# Side-chain changes in a minibinder designed against a DUF4180 domain-containing protein

Target, a DUF4180 domain-containing protein from Eubacteriales: MNTIVKNGVTISVADRTLRLESVQDILDLIVSASFMAHSAGVVVFRETLPERFFDLKSGLAGDMLQKFSNYNLRLAIVGDFSGYTSKSLKDFIYECNKGRLIFFKPDLEAAADALSSV

Starting binder, 79 residues: MDEKALEILIETFNLIMDFEYDSDDDDDDDVKKVLEQLKEALVEVYLAVKKMKNPDDAIDLAKAAKRQAKKVIKEARAQ

Backbone model:
């Protein structure tokens, strides 16, 4: 996992080959990004998340994102989210992007901008 | 503080110490730096676990720290 620094903020960038299938995988990411690298934020790519993450009824997104909140680590998910038609998912993405903790962005530059802003 | 979470962290510390003893002066500076970061992370994980009221959360974080330590050691051996 590589780190970058933008506007004085350390950001970890997860490998595209990761498979973030469970809450345990999220905890592994948090140990590496927060406890070892002291990053304020982490970027993950949409392809590293299972399709269940984007089915809000599964509860997986809530379980995973709660860990980021619990350990005060901000998250940006990079990918193309335009293909999702669920109103609840679209509303969730919209509300997250208005907040400060979790962002859904189209590319690494946008993700890094979001994670390096207060 | 959860006894099982503490046991996992002690095991993890011992894994790192055993690796350092076996590799002594052979490690390069980059490997030594990552091992130092790992030991610092274990102290921080211990402090977090100590404050946790939910034993499942404590055990889960300790296990994640152990998995990360094993990954670091595996990568160092492959150098």
């Amino acid at each position: 996992m590589n780190t970058i620094v933008k506007n004085g903020v350390t950001i970890s960038v997860a490998d595209r080959t990761l498979r973030l299938e469970s809450v345990q995988d999220i905890l592994d990411l948090i140990v590496s990004a927060s406890f070892m690298a002291h990053s304020a934020g982490v970027v993950v790519f949409r392809e590293t998340l299972p399709e269940r993450f984007f089915d809000l009824k599964s509860g997986l997104a809530g379980d995973m994102l709660q860990k980021f909140s619990n350990y005060n680590l901000r998250l940006a998910i990079v990918g193309d989210f335009s293909g999702y038609t669920s109103k609840s998912l679209k509303d969730f993405i919209y509300e997250c992007n208005k907040g400060r903790l979790i962002f859904f962005k189209p590319d690494l530059e946008a993700a890094a901008d979001a994670l390096s802003s207060v | 503080m959860d006894e099982k979470a503490l046991e996992i962290l002690i095991e993890t510390f011992n894994l790192i110490m055993d690796f350092e003893y076996d590799s002594d002066d052979d490690d390069d500076d980059d490997v030594k730096k990552v091992l130092e970061q790992l030991k610092e992370a274990l102290v921080e994980v211990y402090l977090a676990v100590k404050k946790m009221k939910n034993p499942d959360d404590a055990i889960d974080l300790a296990k994640a720290a152990k998995r990360q330590a094993k990954k670091v050691i595996k990568e160092a051996r492959a150098q």

The site was a largely helical surface of the target, with nonpolar side chains (Leu27, Val31, Phe35, Met36), the aromatic Tyr71 and two charged residues, Asp28 and Lys67. The starting binder met it mainly through its second and third helices.

All structures were predicted, and every effect was inferred by comparing modelled interfaces rather than measured. Each variant was built on and compared with the reference, the best design up to that point, and its changes were kept only if it became the new reference. All changes were in the binder.

## Variant 1

The pair p.Val31Asp + p.Glu36Ala was predicted to weaken binding greatly. Neither binder position, both in helix 2, had touched the target consistently, and the variant could not be placed reliably. The contacts did not explain this result, although replacing valine with a charged residue may have disturbed the binder's own fold.

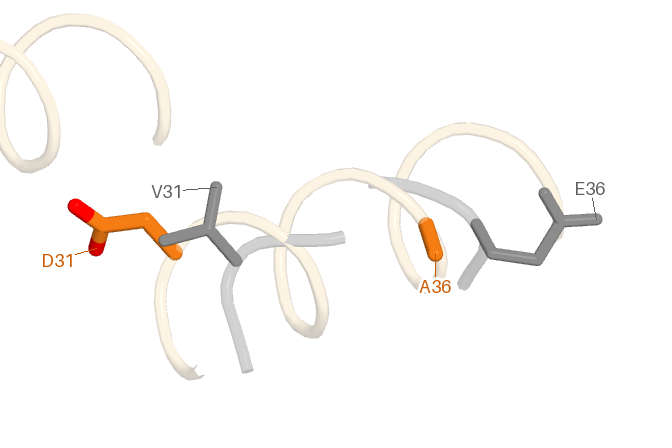
The p.Val31Asp + p.Glu36Ala positions, with no target residue near enough to draw; close-ups show old side chains in gray, new ones in orange and target residues in blue. In every panel, a dashed line is a polar contact in that particular model; some don't hold up in repeat predictions, and the text doesn't count them.

## Variant 2

A large loss of predicted binding followed p.Val34Leu + p.Ala41Val + p.Arg67Tyr. In the reference, binder Val34 grazed target Met36, Ala41 lay against target Phe35 and Met36, and Arg67 formed a salt bridge with target Asp28. The variant's position was uncertain. Tyrosine could not supply the positive charge, and branched valine may have fitted poorly at 41.

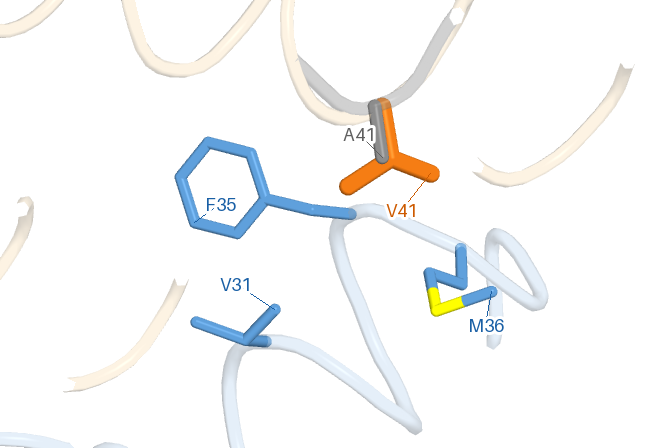
The p.Ala41Val change, overlaid on the reference pose, with target Val31, Phe35 and Met36.

## Variant 3

The changes p.Leu38Tyr + p.Glu44Ser were predicted to weaken binding. Binder Leu38 had rested on target Met36 and Glu44 on target Phe35, but no dependable arrangement emerged for the variant. Serine lacks the methylene groups with which glutamate can cover an aromatic ring, and tyrosine may have been too bulky.

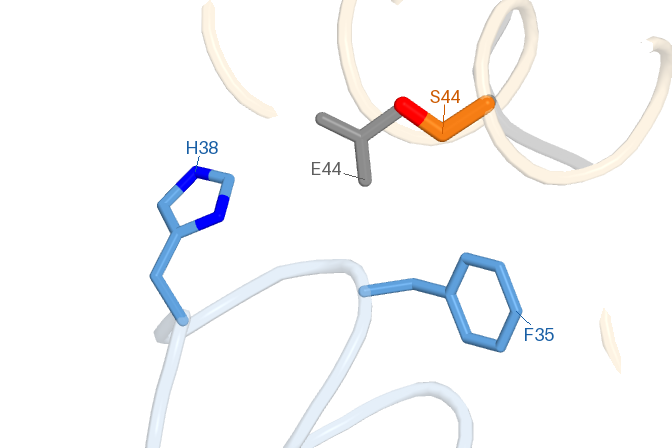
The p.Glu44Ser change beside target Phe35 and His38.

## Variant 4

Predicted binding fell sharply with p.Leu38Phe + p.Ala65Ile + p.Arg67Lys, and the complex was not modelled with confidence. The original binder residues had, respectively, contacted target Met36, brushed target Val31 and paired with target Asp28. Lysine kept the positive charge, so crowding at 38 or 65, or the loss of arginine's hydrogen-bonding geometry, seemed likelier explanations than charge.

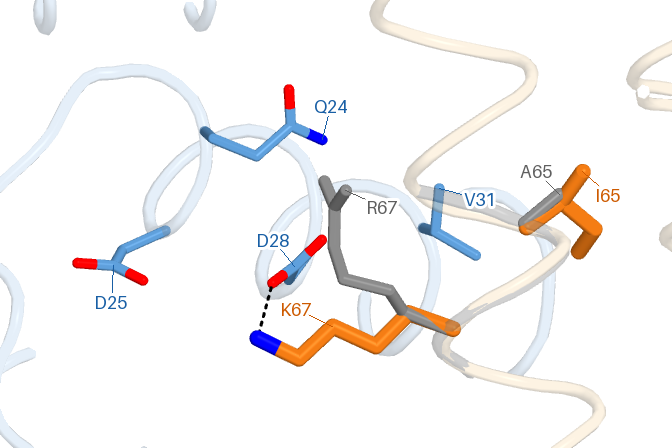
The p.Arg67Lys + p.Ala65Ile changes near target Gln24, Asp25, Asp28 and Val31.

## Variant 5

The pair p.Gln37Ile + p.Ala48Arg was predicted to strengthen binding greatly, and this variant became the reference. In helix 2, binder Gln37 had only skimmed target Met36, whereas nonpolar Ile37 packed against it. Binder Ala48 had touched target Phe35; the longer Arg48 lay against target Tyr71 and hydrogen-bonded to the backbone of target Asn70. Binder Gln68 lost its Met36 contact.

Arginine can lay its chain along a ring while donating a hydrogen bond from its tip, which plausibly suited this spot. Either change, or both, could have produced the gain.

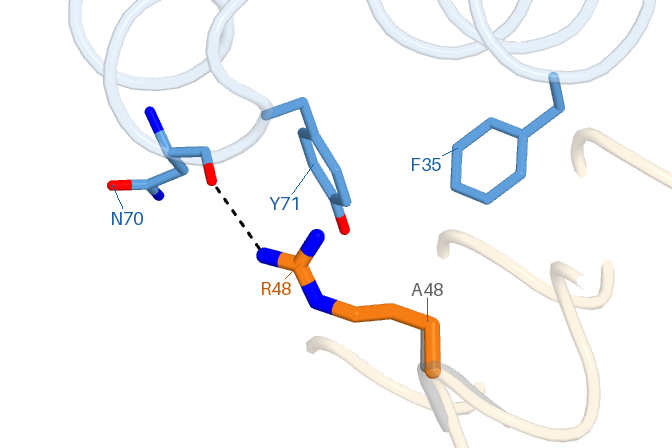
The p.Ala48Arg change with target Phe35, Asn70 and Tyr71.

## Variant 6

With p.Arg48Ser + p.Ala64Ser, binding was predicted to weaken markedly, and no trustworthy pose was obtained. Serine was probably too short to reproduce the contacts of binder Arg48 with target Asn70 and Tyr71. In helix 3, the other serine added a polar hydroxyl where Ala64 had met nonpolar target Leu27.

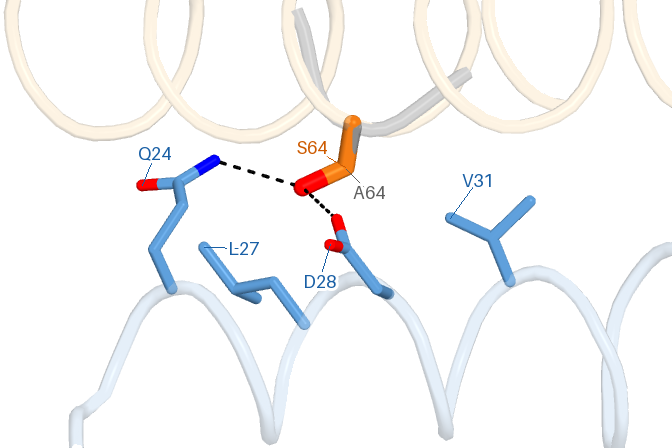
The p.Ala64Ser change among target Gln24, Leu27, Asp28 and Val31.

## Variant 7

The combination p.Ile37Leu + p.Arg48Tyr + p.Leu61Tyr was predicted to weaken binding severely. It replaced the binder residues facing target Met36 (Ile37), Asn70 and Tyr71 (Arg48), and Phe35 and Tyr71 (Leu61), and left the binding mode unresolved. Two rigid rings may have fitted poorly beside the target's own aromatic residues.

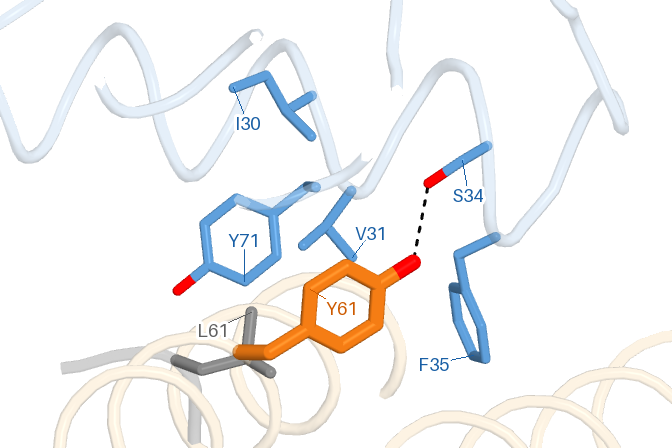
The p.Leu61Tyr change with target Ile30, Val31, Ser34, Phe35 and Tyr71.

## Variant 8

A steep decline in predicted binding accompanied p.Ile37Val + p.Asp60Leu + p.Ala64Phe. Binder Ile37 had contacted target Met36, while Ala64 and, marginally, Asp60 had touched target Leu27. The variant had no well-supported placement. Phenylalanine may have needed more room than position 64 offered, and valine had less reach than isoleucine.

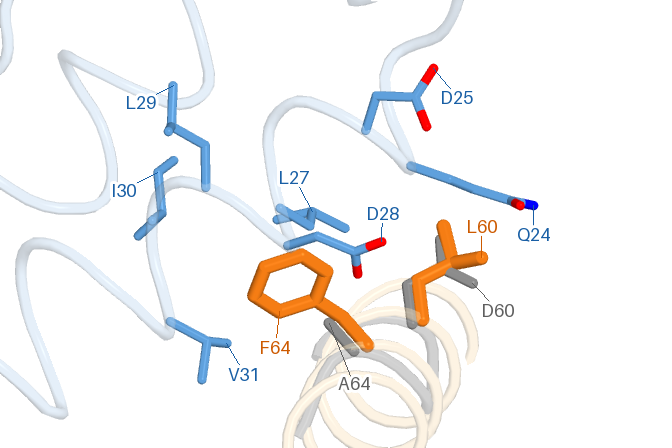
The p.Ala64Phe + p.Asp60Leu changes, superposed on the reference pose, near target Gln24, Leu27, Asp28 and Val31.

## Variant 9

The changes p.Asp57Gln + p.Leu61Val were predicted to weaken binding substantially, leaving the docking in doubt. Neutral glutamine could not replace the salt bridge from binder Asp57 to target Lys67. Valine, shorter than leucine and less suited to a helix, may have failed to span target Phe35 and Tyr71.

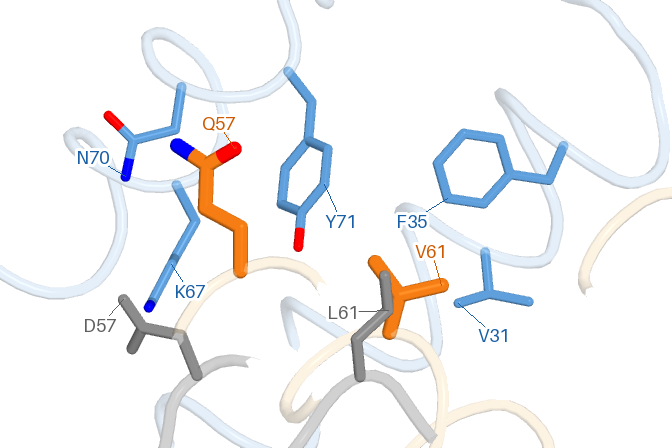
The p.Leu61Val + p.Asp57Gln changes with target Val31, Phe35, Lys67, Asn70 and Tyr71.

## Variant 10

For p.Asp60Leu + p.Gln68Tyr, predicted binding was much weaker. Binder Asp60 had scarcely reached target Leu27, whereas Leu60 contacted target Gln24 and formed a backbone hydrogen bond with it. Binder Tyr68 kept the glutamine's contact with target Val31 and added Ser32 and Met36. Binder Leu61 and Ala64 also gained contacts, with target Leu27 and Asp28 respectively. These additions did not explain the loss: a more extensive interface was not necessarily a better one.

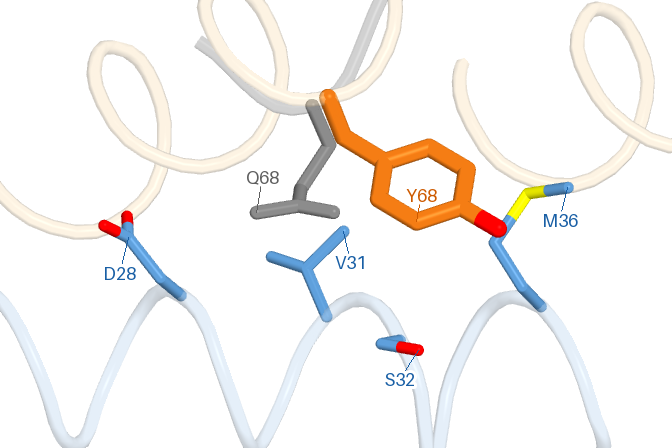
The p.Gln68Tyr change beside target Asp28, Val31, Ser32 and Met36.

## Variant 11

Together, p.Ser23Asn + p.Ala41Ser + p.Arg48Ala were predicted to weaken binding considerably. Binder loop position 23 remained out of steady contact, Ser41 still met target Phe35 and Met36, and Asp60 settled against target Leu27. Binder Ala48 touched Phe35, without the arginine's links to target Asn70 and Tyr71. This was consistent with a role for Arg48, although a hydroxyl in the nonpolar surroundings of position 41 may also have been costly.

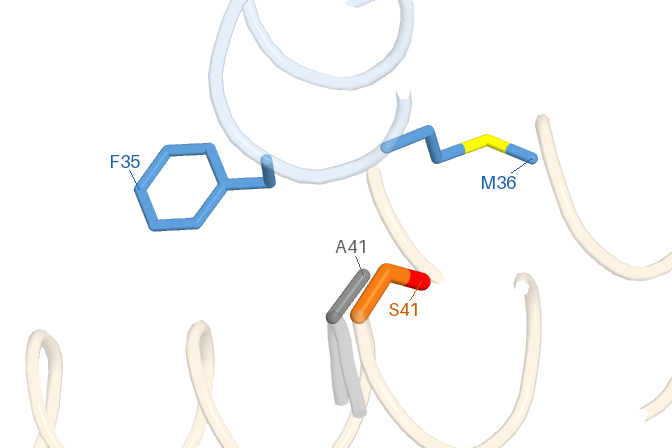
The p.Ala41Ser change against target Phe35 and Met36.

## Variant 12

Binding was predicted to weaken greatly with p.Ala41Met + p.Arg48Leu + p.Arg67Phe, for which no credible complex emerged. The nonpolar replacements at binder 48 and 67 could form neither the hydrogen bond to target Asn70 nor the salt bridge to target Asp28. Methionine also added bulk where alanine had sat against target Phe35 and Met36.

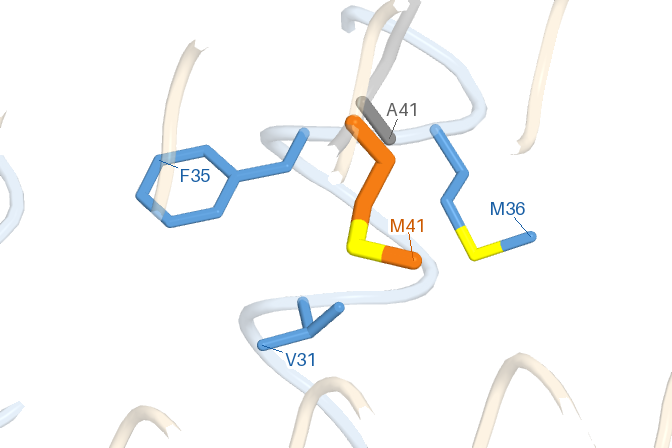
The p.Ala41Met change with target Val31, Phe35 and Met36.

## Variant 13

The pair p.Met52Phe + p.Arg67His brought a large drop in predicted binding. Binder loop residue 52 still contacted target Tyr71. Binder His67 stayed against target Asp28, but a hydrogen bond replaced the salt bridge, as expected for a mostly neutral side chain. Elsewhere, binder Asp60 gained contact with target Leu27, and Arg48 lost its bond to target Asn70. The two polar losses may have outweighed the retained packing.

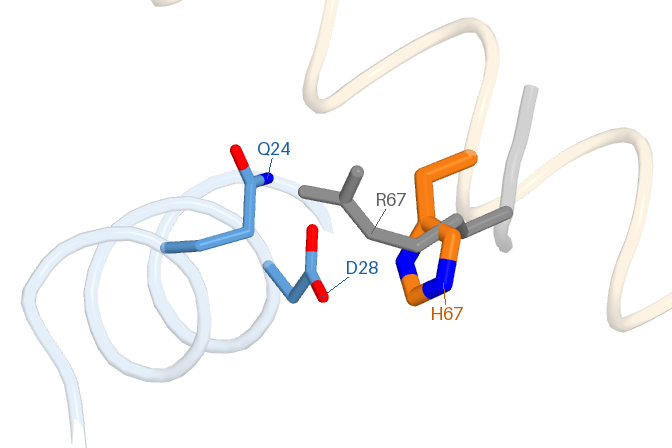
The p.Arg67His change near target Gln24 and Asp28.

## Variant 14

The set p.Glu44Asp + p.Ala65Asn + p.Arg67Leu was predicted to weaken binding sharply, and its pose was unreliable. Leucine removed the binder's charged partner for target Asp28. Aspartate probably offered target Phe35 less nonpolar surface than Glu44 had, and asparagine put a polar group where Ala65 had brushed target Val31.

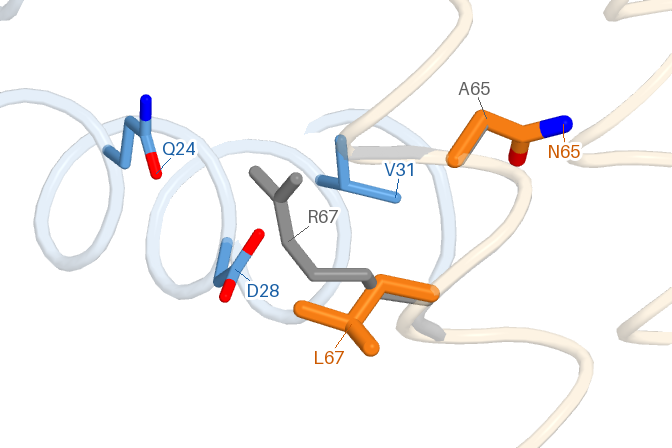
The p.Arg67Leu + p.Ala65Asn changes, laid over the reference pose, with target Gln24, Asp28 and Val31.

## Variant 15

The set p.Asp29Glu + p.Glu44Leu + p.Leu47Gln was predicted to strengthen binding, and all three changes entered the reference. Binder positions 29 and 47 made no steady target contact before or after. Binder Leu44 lay against target Phe35 as glutamate had, but with a wholly nonpolar side chain, a plausible though unisolated source of the gain. In addition, binder Glu40 gained a hydrogen bond to target His38, Gln68 gained contacts with target Asp28 and Met36, and Leu38 lost its Met36 contact.

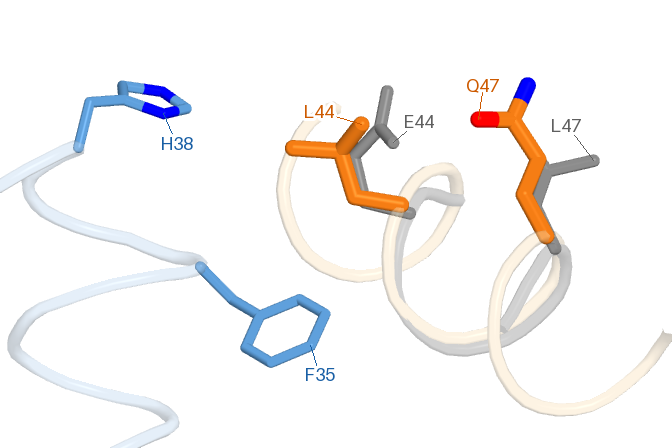
The p.Glu44Leu + p.Leu47Gln changes near target Phe35 and His38.

## Variant 16

Much weaker binding was predicted for p.Arg48Glu + p.Ala64Val, with no convincing placement. Binder Arg48 had covered target Phe35 and Tyr71 and hydrogen-bonded to the Asn70 backbone, a bond that glutamate, lacking a side-chain donor, was unlikely to preserve. Valine may have crowded target Leu27, against which binder Ala64 had sat.

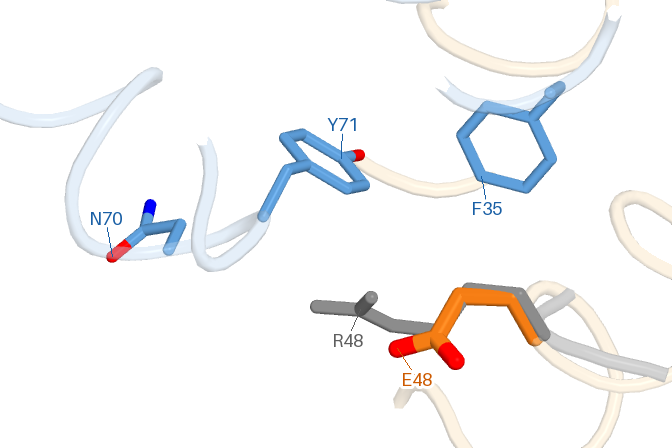
The p.Arg48Glu change, placed on the reference pose, with target Phe35, Asn70 and Tyr71.

## Variant 17

The changes p.Ala41Phe + p.Leu44Asn + p.Ala64Ser were predicted to weaken binding markedly. Binder Phe41 reached target Val31 as well as Phe35 and Met36, and Ser64 kept target Leu27 while hydrogen-bonding to Asp28. However, Asn44 only grazed target Phe35 and His38, and binder Ile37, Met52 and Arg67 lost their packing against target Met36, Tyr71 and Asp28, respectively. The large ring may have wedged the surfaces apart.

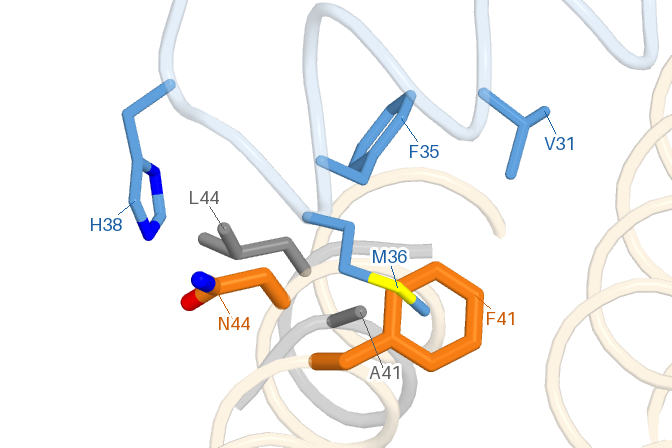
The p.Ala41Phe + p.Leu44Asn changes with target Val31, Phe35, Met36 and His38.

## Variant 18

Predicted binding suffered heavily with p.Ala41His + p.Arg48Met + p.Leu61Val. All three original binder residues had contacted target Phe35, and the variant's orientation could not be established. Added bulk at 41, the absence of a side-chain donor for target Asn70 at 48, and shorter reach toward target Tyr71 at 61 were all possible causes.

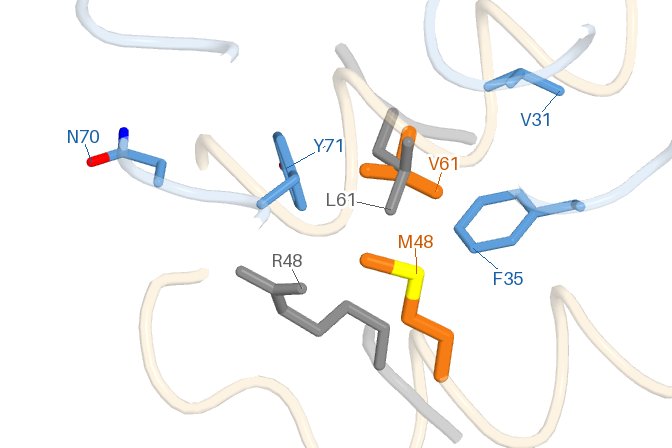
The p.Arg48Met + p.Leu61Val changes beside target Val31, Phe35, Asn70 and Tyr71.

## Variant 19

The combination p.Met17Lys + p.Asp26Ser + p.Glu40Asn was predicted to strengthen binding and became the reference. Binder positions 17 (helix 1) and 26 (a loop) had no steady target contact in either design. The shorter, neutral Asn40 kept the hydrogen bond to target His38 without the glutamate's packing. The contacts did not account for the gain, though all three changes made the acidic binder less negative, which may have helped.

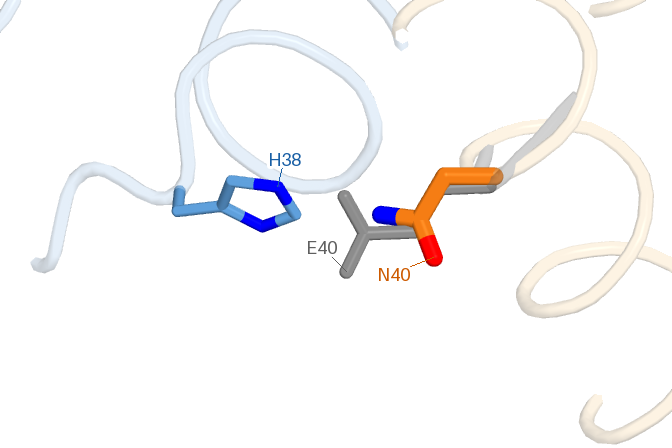
The p.Glu40Asn change next to target His38.

## The final design and the target's preferences

Variant 19 was the best design overall: MDEKALEILIETFNLIKDFEYDSDDSDDEDVKKVLEILKNALVLVYQRVKKMKNPDDAIDLAKAAKRQAKKVIKEARAQ

It carried the changes from variants 5, 15 and 19, had a confidently modelled interface and was predicted to bind far more strongly than the starting binder.

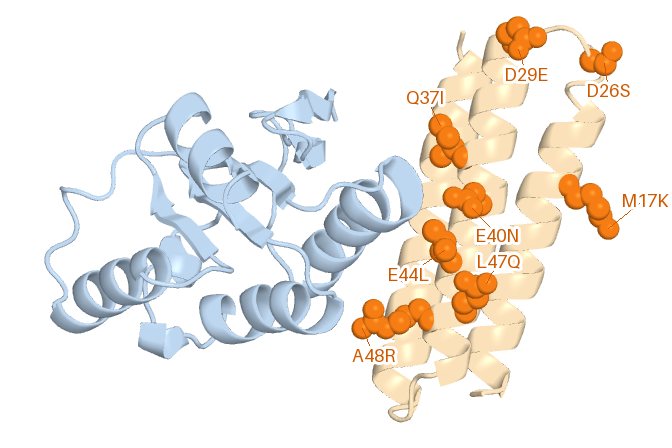
The final complex, with the target in pale blue, the binder in pale orange and side chains that differ from the start as orange spheres.

Because changes always came in groups, preferences at single positions remained inferences. The predictions favored nonpolar cover for target Phe35, supplied by binder Ala41, Leu44, Val45 and Leu61, and for target Met36, supplied by Ile37, Ala41 and Val72 alongside Gln68. Binder Met52 and Leu61 bordered target Tyr71. Alanine was preferred at binder 41 and at 64, opposite target Leu27; every variant with a larger or more polar residue at either position fared much worse.

Around this patch, the predictions favored specific polar partners: binder Arg48, lying along target Phe35 and Tyr71 and bonding to the Asn70 backbone; Arg67 for target Asp28; Asp57 for target Lys67; and a hydrogen-bonding residue such as Asn40 for target His38. They disfavored variants that replaced either arginine once in place, put short polar residues at 44, resized Leu61, or introduced aromatic rings at the interface, even where those rings made additional contacts.